# Nanobody substitutions at a helical site on a Mucor protein

A target tyrosine, set in a helix and lying against the start of the nanobody's CDR3 loop, marks the site examined here. The target is a reverse transcriptase zinc-binding domain-containing protein from Mucor, and the site is largely helical, mixing aromatic and aliphatic side chains with polar ones. Every structure and every effect on binding described here is computed, not measured.

Target sequence: MAAPSTNGFKSLPKSSPPKIPPKILSPSRWKIFWSLRIPLNARNTWYRVLHDKIATGELLQSRLKTPPDPTCTLCKSAMETTEHFLFTCPVKRSFWTTAFLTYMPPNIHQSTYPNFRKFLFLEHPSSRQHHPLYPELTVHQVFACMLQTIWYYRYQHLFNQTPFLSTILLAYLRTSLSTLHSQENIDQFLF

Starting nanobody: EVQLLESGGGEVQPGGSLRLSCAASGFTFSRIPMSWYRQAPGKQREWVSTITNDGETVYAESVKGRFTISRDNAKNTLYLQMSSLRAEDTAVYYCAKPGQDGWDDDYREPYGDYWGQGTLVTVKP

Structure prediction before any mutation:
Amino acid sequence: MAAPSTNGFKSLPKSSPPKIPPKILSPSRWKIFWSLRIPLNARNTWYRVLHDKIATGELLQSRLKTPPDPTCTLCKSAMETTEHFLFTCPVKRSFWTTAFLTYMPPNIHQSTYPNFRKFLFLEHPSSRQHHPLYPELTVHQVFACMLQTIWYYRYQHLFNQTPFLSTILLAYLRTSLSTLHSQENIDQFLF
Amino acid sequence: EVQLLESGGGEVQPGGSLRLSCAASGFTFSRIPMSWYRQAPGKQREWVSTITNDGETVYAESVKGRFTISRDNAKNTLYLQMSSLRAEDTAVYYCAKPGQDGWDDDYREPYGDYWGQGTLVTVKP
Repeated sequence: MAAPSTNGFKSLPKSSPPKIPPKILSPSRWKIFWSLRIPLNARNTWYRVLHDKIATGELLQSRLKTPPDPTCTLCKSAMETTEHFLFTCPVKRSFWTTAFLTYMPPNIHQSTYPNFRKFLFLEHPSSRQHHPLYPELTVHQVFACMLQTIWYYRYQHLFNQTPFLSTILLAYLRTSLSTLHSQENIDQFLF
Repeated sequence: EVQLLESGGGEVQPGGSLRLSCAASGFTFSRIPMSWYRQAPGKQREWVSTITNDGETVYAESVKGRFTISRDNAKNTLYLQMSSLRAEDTAVYYCAKPGQDGWDDDYREPYGDYWGQGTLVTVKP
């Protein structure tokens, strides 16, 4: 049996979780959130989003000597608000549209901001995602990986000048889902 | 454990060619999009090229038409064929595997990438 990495416990976000979870989600939705079998980095990203702790320009400003222009570095035409960072940036449209269409059931695969918010706040019932290669995965597991993909490639764009291209992001997402699906099969077999 | 070992760097005259290799182990290479990055002295690391697990390739504008990324999944090896080299191509070149791809418990910075030690390419002025 492989033990979890010892470095994991040092990865706690900037602060310990509060004793009482913030009221962004109902207690039952928080139970669902903490029970999701998703990668640690995907959970950390989602948790930060839910607590409005995505200090997009601010967090990256703390890593740079001069404060950056708050204009979105991807589209260069709008302020990078949390909503813009996550979803509404036109550079991200192709990724979200393709990913929702590929993985989500038809009744909830619309690439719209209201539908995105329903995923974000766990308002959709848990159900299986629809890609035939990943039958064990749920819509929430897939959404977590989509969100982490956005975060990862925004960081890569900012610090390593990696282009923000849907072909690259979708390949990364497929890798994340394949790995998660393989782990689910192993866990079910062992338990 | 994930290991990435770059090789093939060296000195070359302007207009010359080099082929970089990256031997990969510790993961299912064929399922992972792989990238080359480079870092010139005193400069920020910059992306050079990516090849997806499906074989699609994307290049930085500064290298398009001169560099070719490829992969040999049977040998777990990533390649960068560089031609028409210029002085501004002088850099340490890194092979990169994206991190954060499932149950890897080696949590690190939000991106958790795996990098080789790099191979130096010097294009004489």

Numbering runs sequentially along each chain and follows no antibody scheme. In the starting model, binder Pro98 rests against that tyrosine, Tyr172, and against target Tyr152. CDR1 and CDR2 line the target helix carrying Ile168, Ala171 and Thr175, while framework residues meet the target around Asn160. Each trial modifies the running best, initially this starting design.

## Trial 1: I32Y

I32Y, in CDR1, comes out far ahead in the prediction. Isoleucine only grazes target Thr175, whereas tyrosine lies against it, suggesting that the larger side chain fills a gap beside the helix. Elsewhere, binder Tyr111 gains a backbone hydrogen bond to target Gln156, while binder Tyr37, Trp47 and Asp113 lose some packing. This variant becomes the running best.

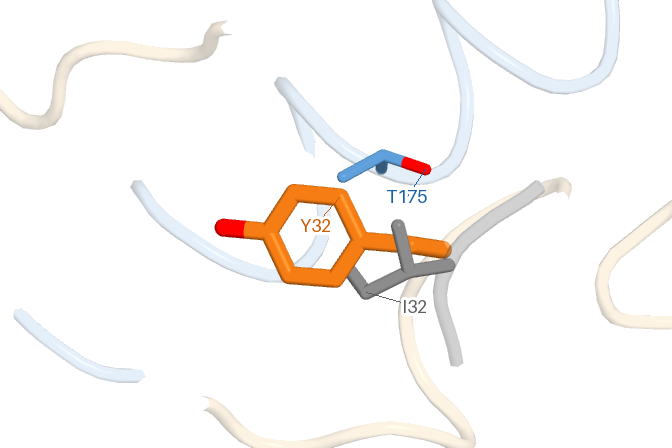
I32Y beside target Thr175, with the old side chain in gray, the new one in orange and the target in blue. Dashes in these pictures mark polar contacts in a single prediction; some don't hold up in repeat predictions, and the text doesn't count them.

## Trial 2: N53P

With N53P in CDR2, the design comes out behind in the prediction. Asparagine lightly contacts target Ala171, Arg174 and Thr175, and proline loses only the touch on Arg174. So small a difference explains little, although proline's restricted backbone may suit the loop poorly. Asn53 stays.

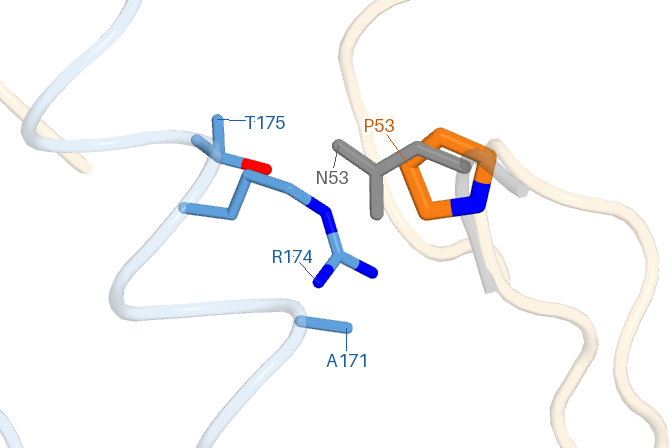
N53P with target Ala171, Arg174 and Thr175.

## Trial 3: R31Y

The CDR1 substitution R31Y falls far behind the running best in the prediction. Arg31 makes a backbone hydrogen bond to target Thr175, leans on that residue and hydrogen-bonds to target Ser182. Tyrosine preserves only the backbone bond, probably because a rigid ring cannot follow the helix as arginine's long, flexible chain does. Arg31 is retained.

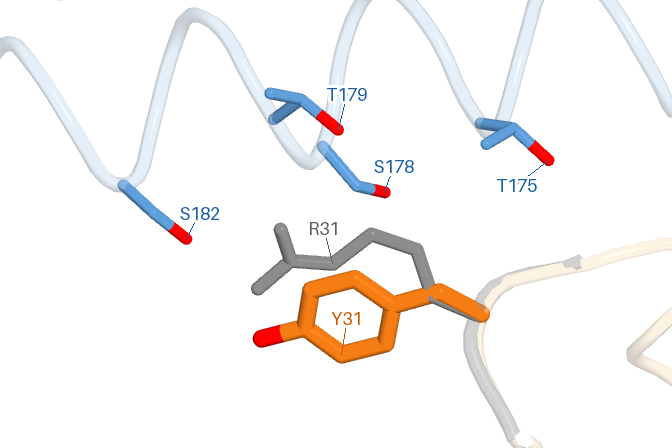
R31Y with target Thr175, Ser178, Thr179 and Ser182.

## Trial 4: G112H

G112H, in CDR3, comes out about level in the prediction. Glycine sits at the edge of contact with target Tyr152, Tyr155 and Gln156, and histidine finds no consistent partner. The added side chain appears to be tolerated without contributing, and the running best keeps Gly112.

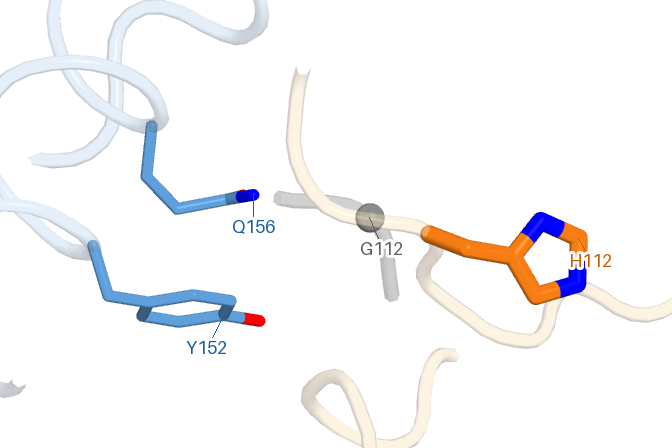
G112H near target Tyr152 and Gln156.

## Trial 5: R31I/Q100Y

Together, R31I in CDR1 and Q100Y in CDR3 come out behind in the prediction. Ile31 keeps both interactions with target Thr175 but cannot hydrogen-bond to Ser182. Gln100 lies along target Tyr172 and Thr175 and bonds to Ser176, whereas Tyr100 merely brushes target Asn41 and Tyr172.

Binder Gly99 and Tyr111 also lose their backbone bonds to target Tyr172 and Gln156, respectively, although binder Tyr37 regains contact with target Asn160. The cost cannot be divided between the substitutions, and neither is kept.

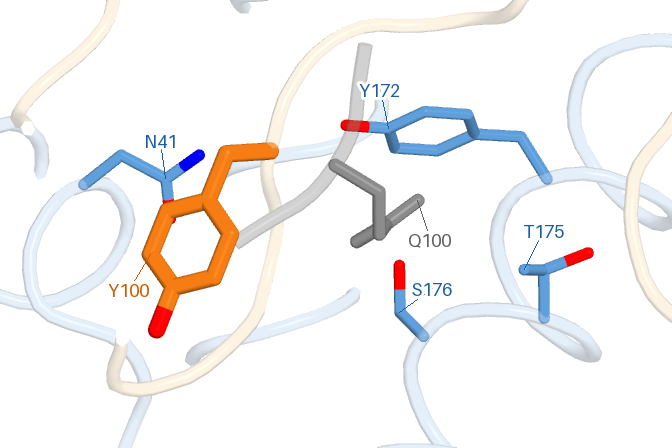
Q100Y with target Asn41, Tyr172, Thr175 and Ser176.

## Trial 6: T50R/P98V

The prediction puts T50R/P98V, in CDR2 and CDR3, far behind. In the running best, Thr50 sits against target Ile168, and Pro98 against target Tyr152 and Tyr172. The variant cannot be placed reliably, so its contacts are unknown. A long, charged arginine may fit badly beside isoleucine, or the loop may need proline's ring, but the pair does not separate these possibilities. Both substitutions are dropped.

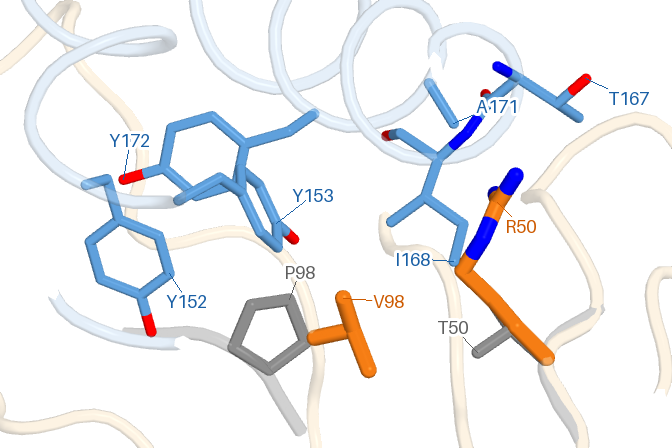
T50R/P98V laid onto the earlier design's pose, with target Tyr152, Tyr153, Thr167, Ile168, Ala171 and Tyr172.

## Trial 7: Q100P

Q100P leaves the design behind in the prediction. Glutamine's packing and its hydrogen bond to target Ser176 give way to glancing contacts with target Asn41, Gln148 and Tyr172. The nanobody also shifts, and its Tyr111 no longer rests on target Trp151. Proline probably lacks the reach to cover this stretch of helix, and it is not adopted.

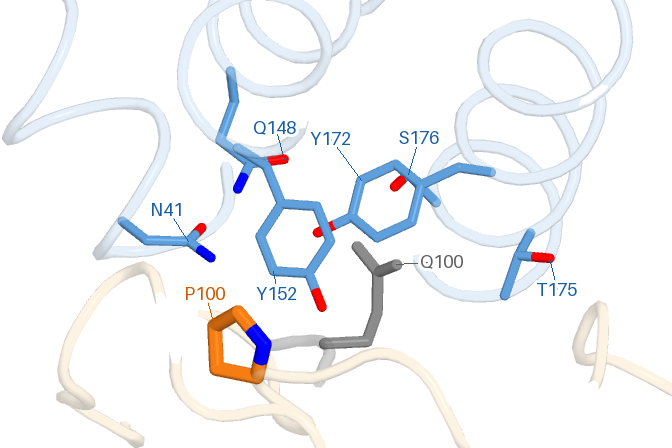
Q100P among target Asn41, Gln148, Tyr152, Tyr172, Thr175 and Ser176.

## Trial 8: Q100Y

On its own, Q100Y comes out behind in the prediction. The ring settles against target Pro39, Ser176 and Thr179, giving up glutamine's contacts with Tyr172 and Thr175 and its bond to Ser176. Both tyrosine variants and the proline variant loosen contact with target Tyr172 and Thr175, which suggests that packing elsewhere is a poor replacement. The running best is unchanged.

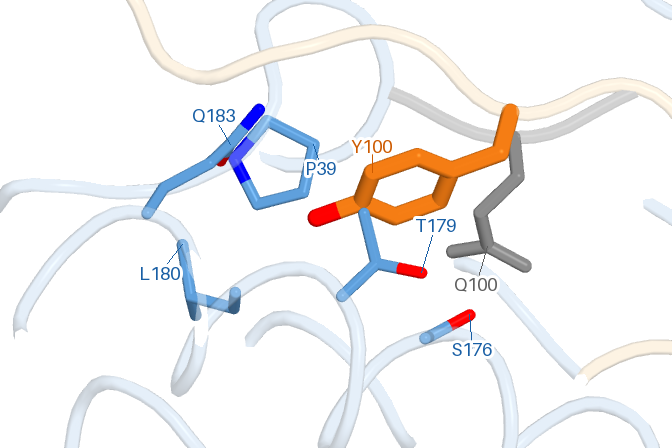
Q100Y with the old binder laid onto the new pose, showing target Pro39, Ser176, Thr179, Leu180 and Gln183.

## Trial 9: R31K

R31K, which preserves the positive charge, comes out behind in the prediction. Lysine holds the backbone bond to target Thr175 but loses the packing there and the bond to Ser182. Binder Tyr37 and Trp47 regain contacts with target Asn160 and Thr162, while binder Tyr111 loses its backbone bond to Gln156. Charge alone seems insufficient, and arginine's reach and broad guanidinium group may be what matter. Arg31 remains.

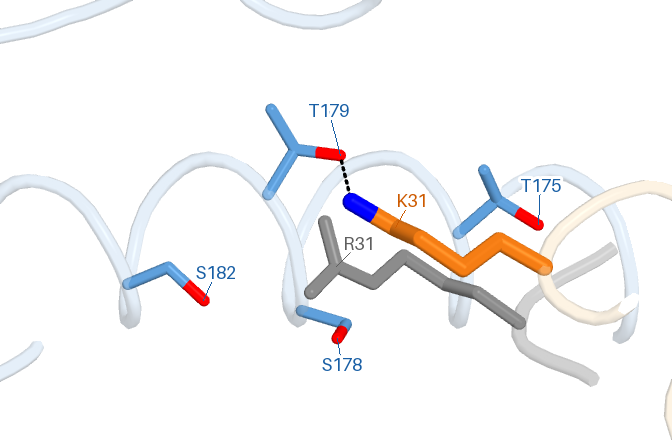
R31K alongside target Thr175, Ser178, Thr179 and Ser182.

## Trial 10: E56Y/D113S

Combining E56Y in CDR2 with D113S in CDR3 puts the design behind in the prediction. Tyr56 contacts target Thr167, as glutamate does. Ser113 keeps aspartate's hydrogen bond to target Tyr152 and adds one to Gln156. Binder Tyr37 and Trp47 recover packing, but binder Pro33 loses its contact with target Ala171. These mixed changes do not clearly explain the result or single out either substitution, and neither is carried forward.

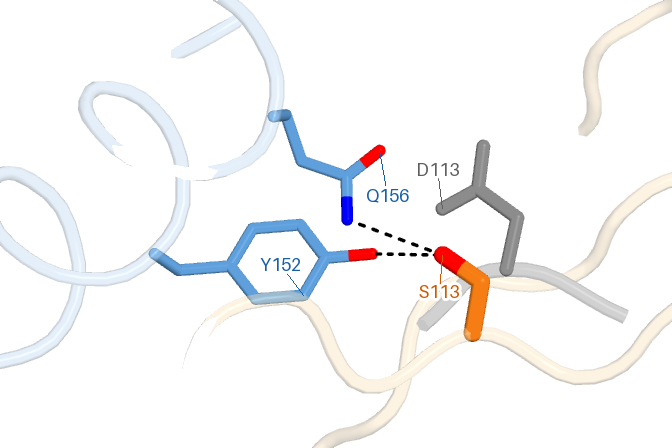
D113S with target Tyr152 and Gln156.

## Trial 11: P33F

In CDR1, P33F comes out far behind in the prediction. Proline fits against the small target residue Ala171, and the phenylalanine variant yields no dependable bound arrangement. A bulky ring plausibly has no room where the loop approaches the helix so closely. Pro33 is kept.

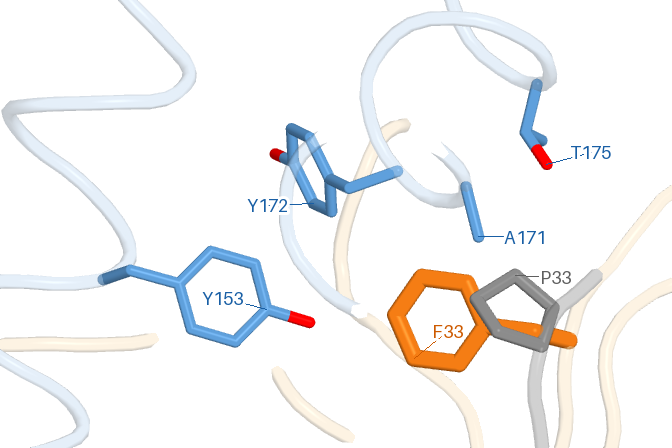
P33F with target Tyr153, Ala171, Tyr172 and Thr175.

## Trial 12: Y32V/P98W

Y32V/P98W, spanning CDR1 and CDR3, lands far behind in the prediction. It replaces the side chains that meet target Thr175 and the Tyr152 and Tyr172 pair, and the resulting placement is too uncertain to read. Valine may be too short, and tryptophan may crowd the tyrosines, but neither effect is isolated. Tyr32 and Pro98 stay.

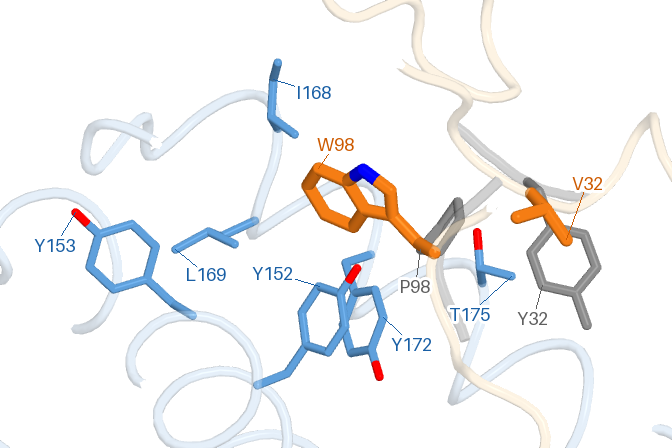
Y32V/P98W with target Tyr152, Tyr153, Ile168, Leu169, Tyr172 and Thr175.

## Trial 13: N53W

With N53W, the nanobody comes out far behind in the prediction. Asparagine only skims target Ala171, Arg174 and Thr175, yet tryptophan leaves the complex without a trustworthy model. Taken with N53P, this suggests that a lightly contacting position can still restrict both size and backbone shape. Asn53 is retained.

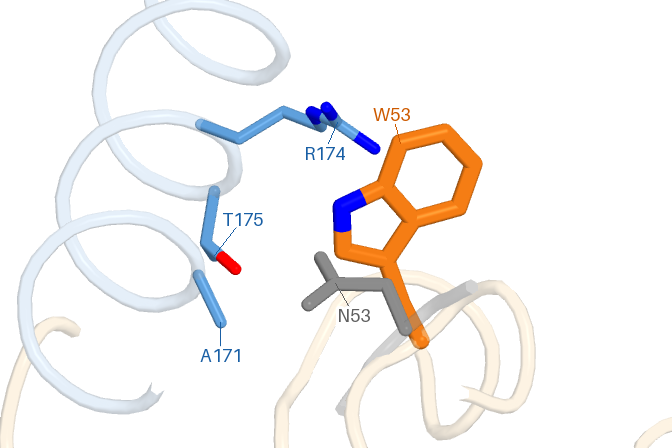
N53W beside target Ala171, Arg174 and Thr175.

## Trial 14: D113N

D113N, in CDR3, comes out ahead in the prediction. Aspartate in the running best hydrogen-bonds to target Tyr152, while asparagine bonds to both Tyr152 and Gln156. Binder Tyr37 and Trp47 also regain their contacts with target Asn160 and Thr162.

A neutral amide may suit these uncharged partners better than a carboxylate, which is costly to remove from water. Serine makes the same bonds in trial 10, but E56Y obscures its effect there. The running best now carries I32Y/D113N.

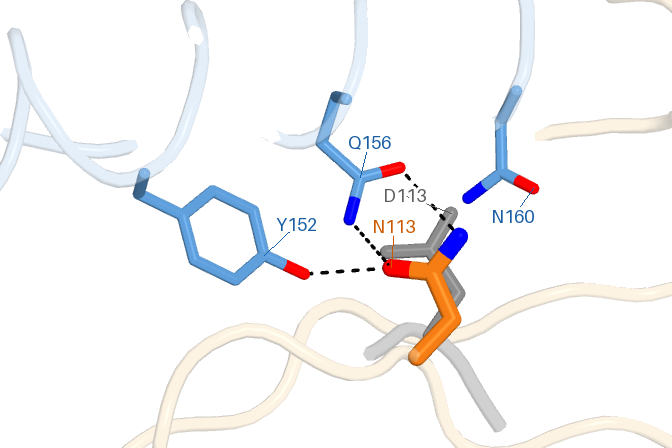
D113N with target Tyr152, Gln156 and Asn160.

## Trial 15: N113Y

The prediction places N113Y roughly level with the running best. Tyrosine exchanges the hydrogen bonds to target Tyr152 and Gln156 for packing against the same residues. Binder Tyr37 loses contact with target Asn160, and binder Trp47 with target Thr162 and Ile168. The tie suggests that being uncharged matters more here than particular hydrogen bonds. Asn113 stays.

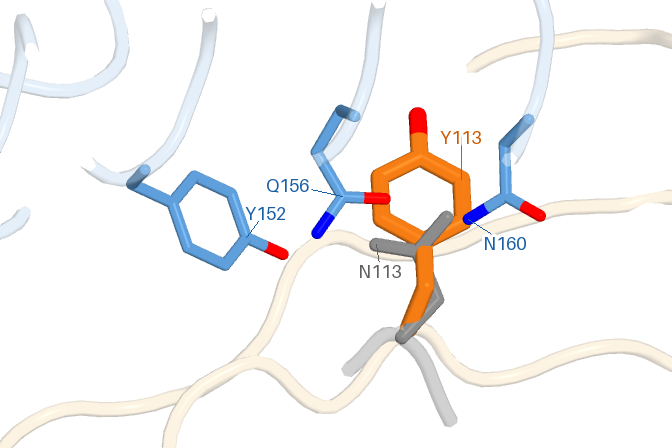
N113Y with target Tyr152, Gln156 and Asn160.

## Trial 16: Q100L/D101G

The adjacent CDR3 substitutions Q100L/D101G come out ahead in the prediction. Leucine gives up glutamine's hydrogen bonds to target Ser176 and the Tyr172 backbone, but still covers Tyr172, Thr175 and Ser176 and extends to Thr179. Asp101 has only marginal contact with target Pro39 and Asn41, whereas Gly101 bonds to Asn41 backbone to backbone. Binder Arg31 gains packing against target Thr179, and binder Trp103 against target Pro39.

Leucine may fit the helix face while glycine lets the loop approach Asn41, although neither can be credited alone. Both are carried forward.

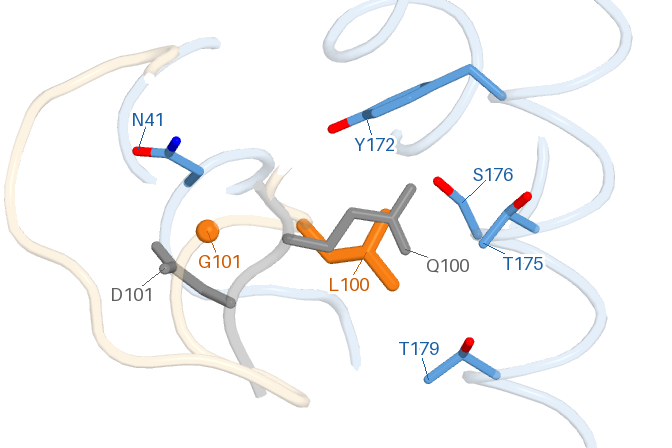
Q100L/D101G with target Asn41, Tyr172, Thr175, Ser176 and Thr179.

## I32Y/Q100L/D101G/D113N

The best design of the series carries I32Y/Q100L/D101G/D113N. It comes out far ahead of the start in the prediction, with a confidently modelled interface.

Final nanobody: EVQLLESGGGEVQPGGSLRLSCAASGFTFSRYPMSWYRQAPGKQREWVSTITNDGETVYAESVKGRFTISRDNAKNTLYLQMSSLRAEDTAVYYCAKPGLGGWDDDYREPYGNYWGQGTLVTVKP

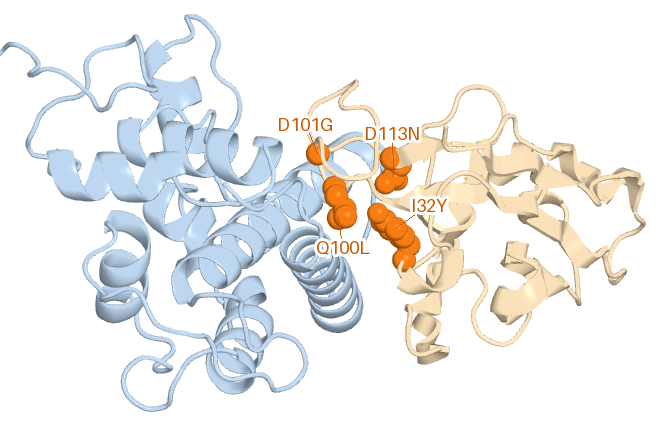
The whole final complex, with the target in pale blue, the binder in pale orange and side chains that differ from the start as orange spheres.

## What the predictions favor

Along the target helix from Ile168 to Gln183, the predictions favor closely fitted side chains: arginine at binder position 31, tyrosine at 32, and compact Pro33 and Asn53. Position 100 does best covering target Tyr172 and Thr175, as leucine does when paired with Gly101. Facing target Tyr152 and Gln156, position 113 favors an uncharged residue, with asparagine and tyrosine about equal.

The modelled interface also rests on binder Thr50 and Pro98, varied only within paired substitutions, and on residues never varied: binder Tyr37, Trp47, Trp103 and Tyr111, and Asp54 in its salt bridge with target Arg174.

In the binder, the predictions disfavor large aromatics at 31, 33 and 53, lysine at 31, proline at 53 or 100, and tyrosine at 100. Both pairs that replace Pro98 fall far behind, so keeping proline against the target's Tyr152 and Tyr172 is the cautious choice.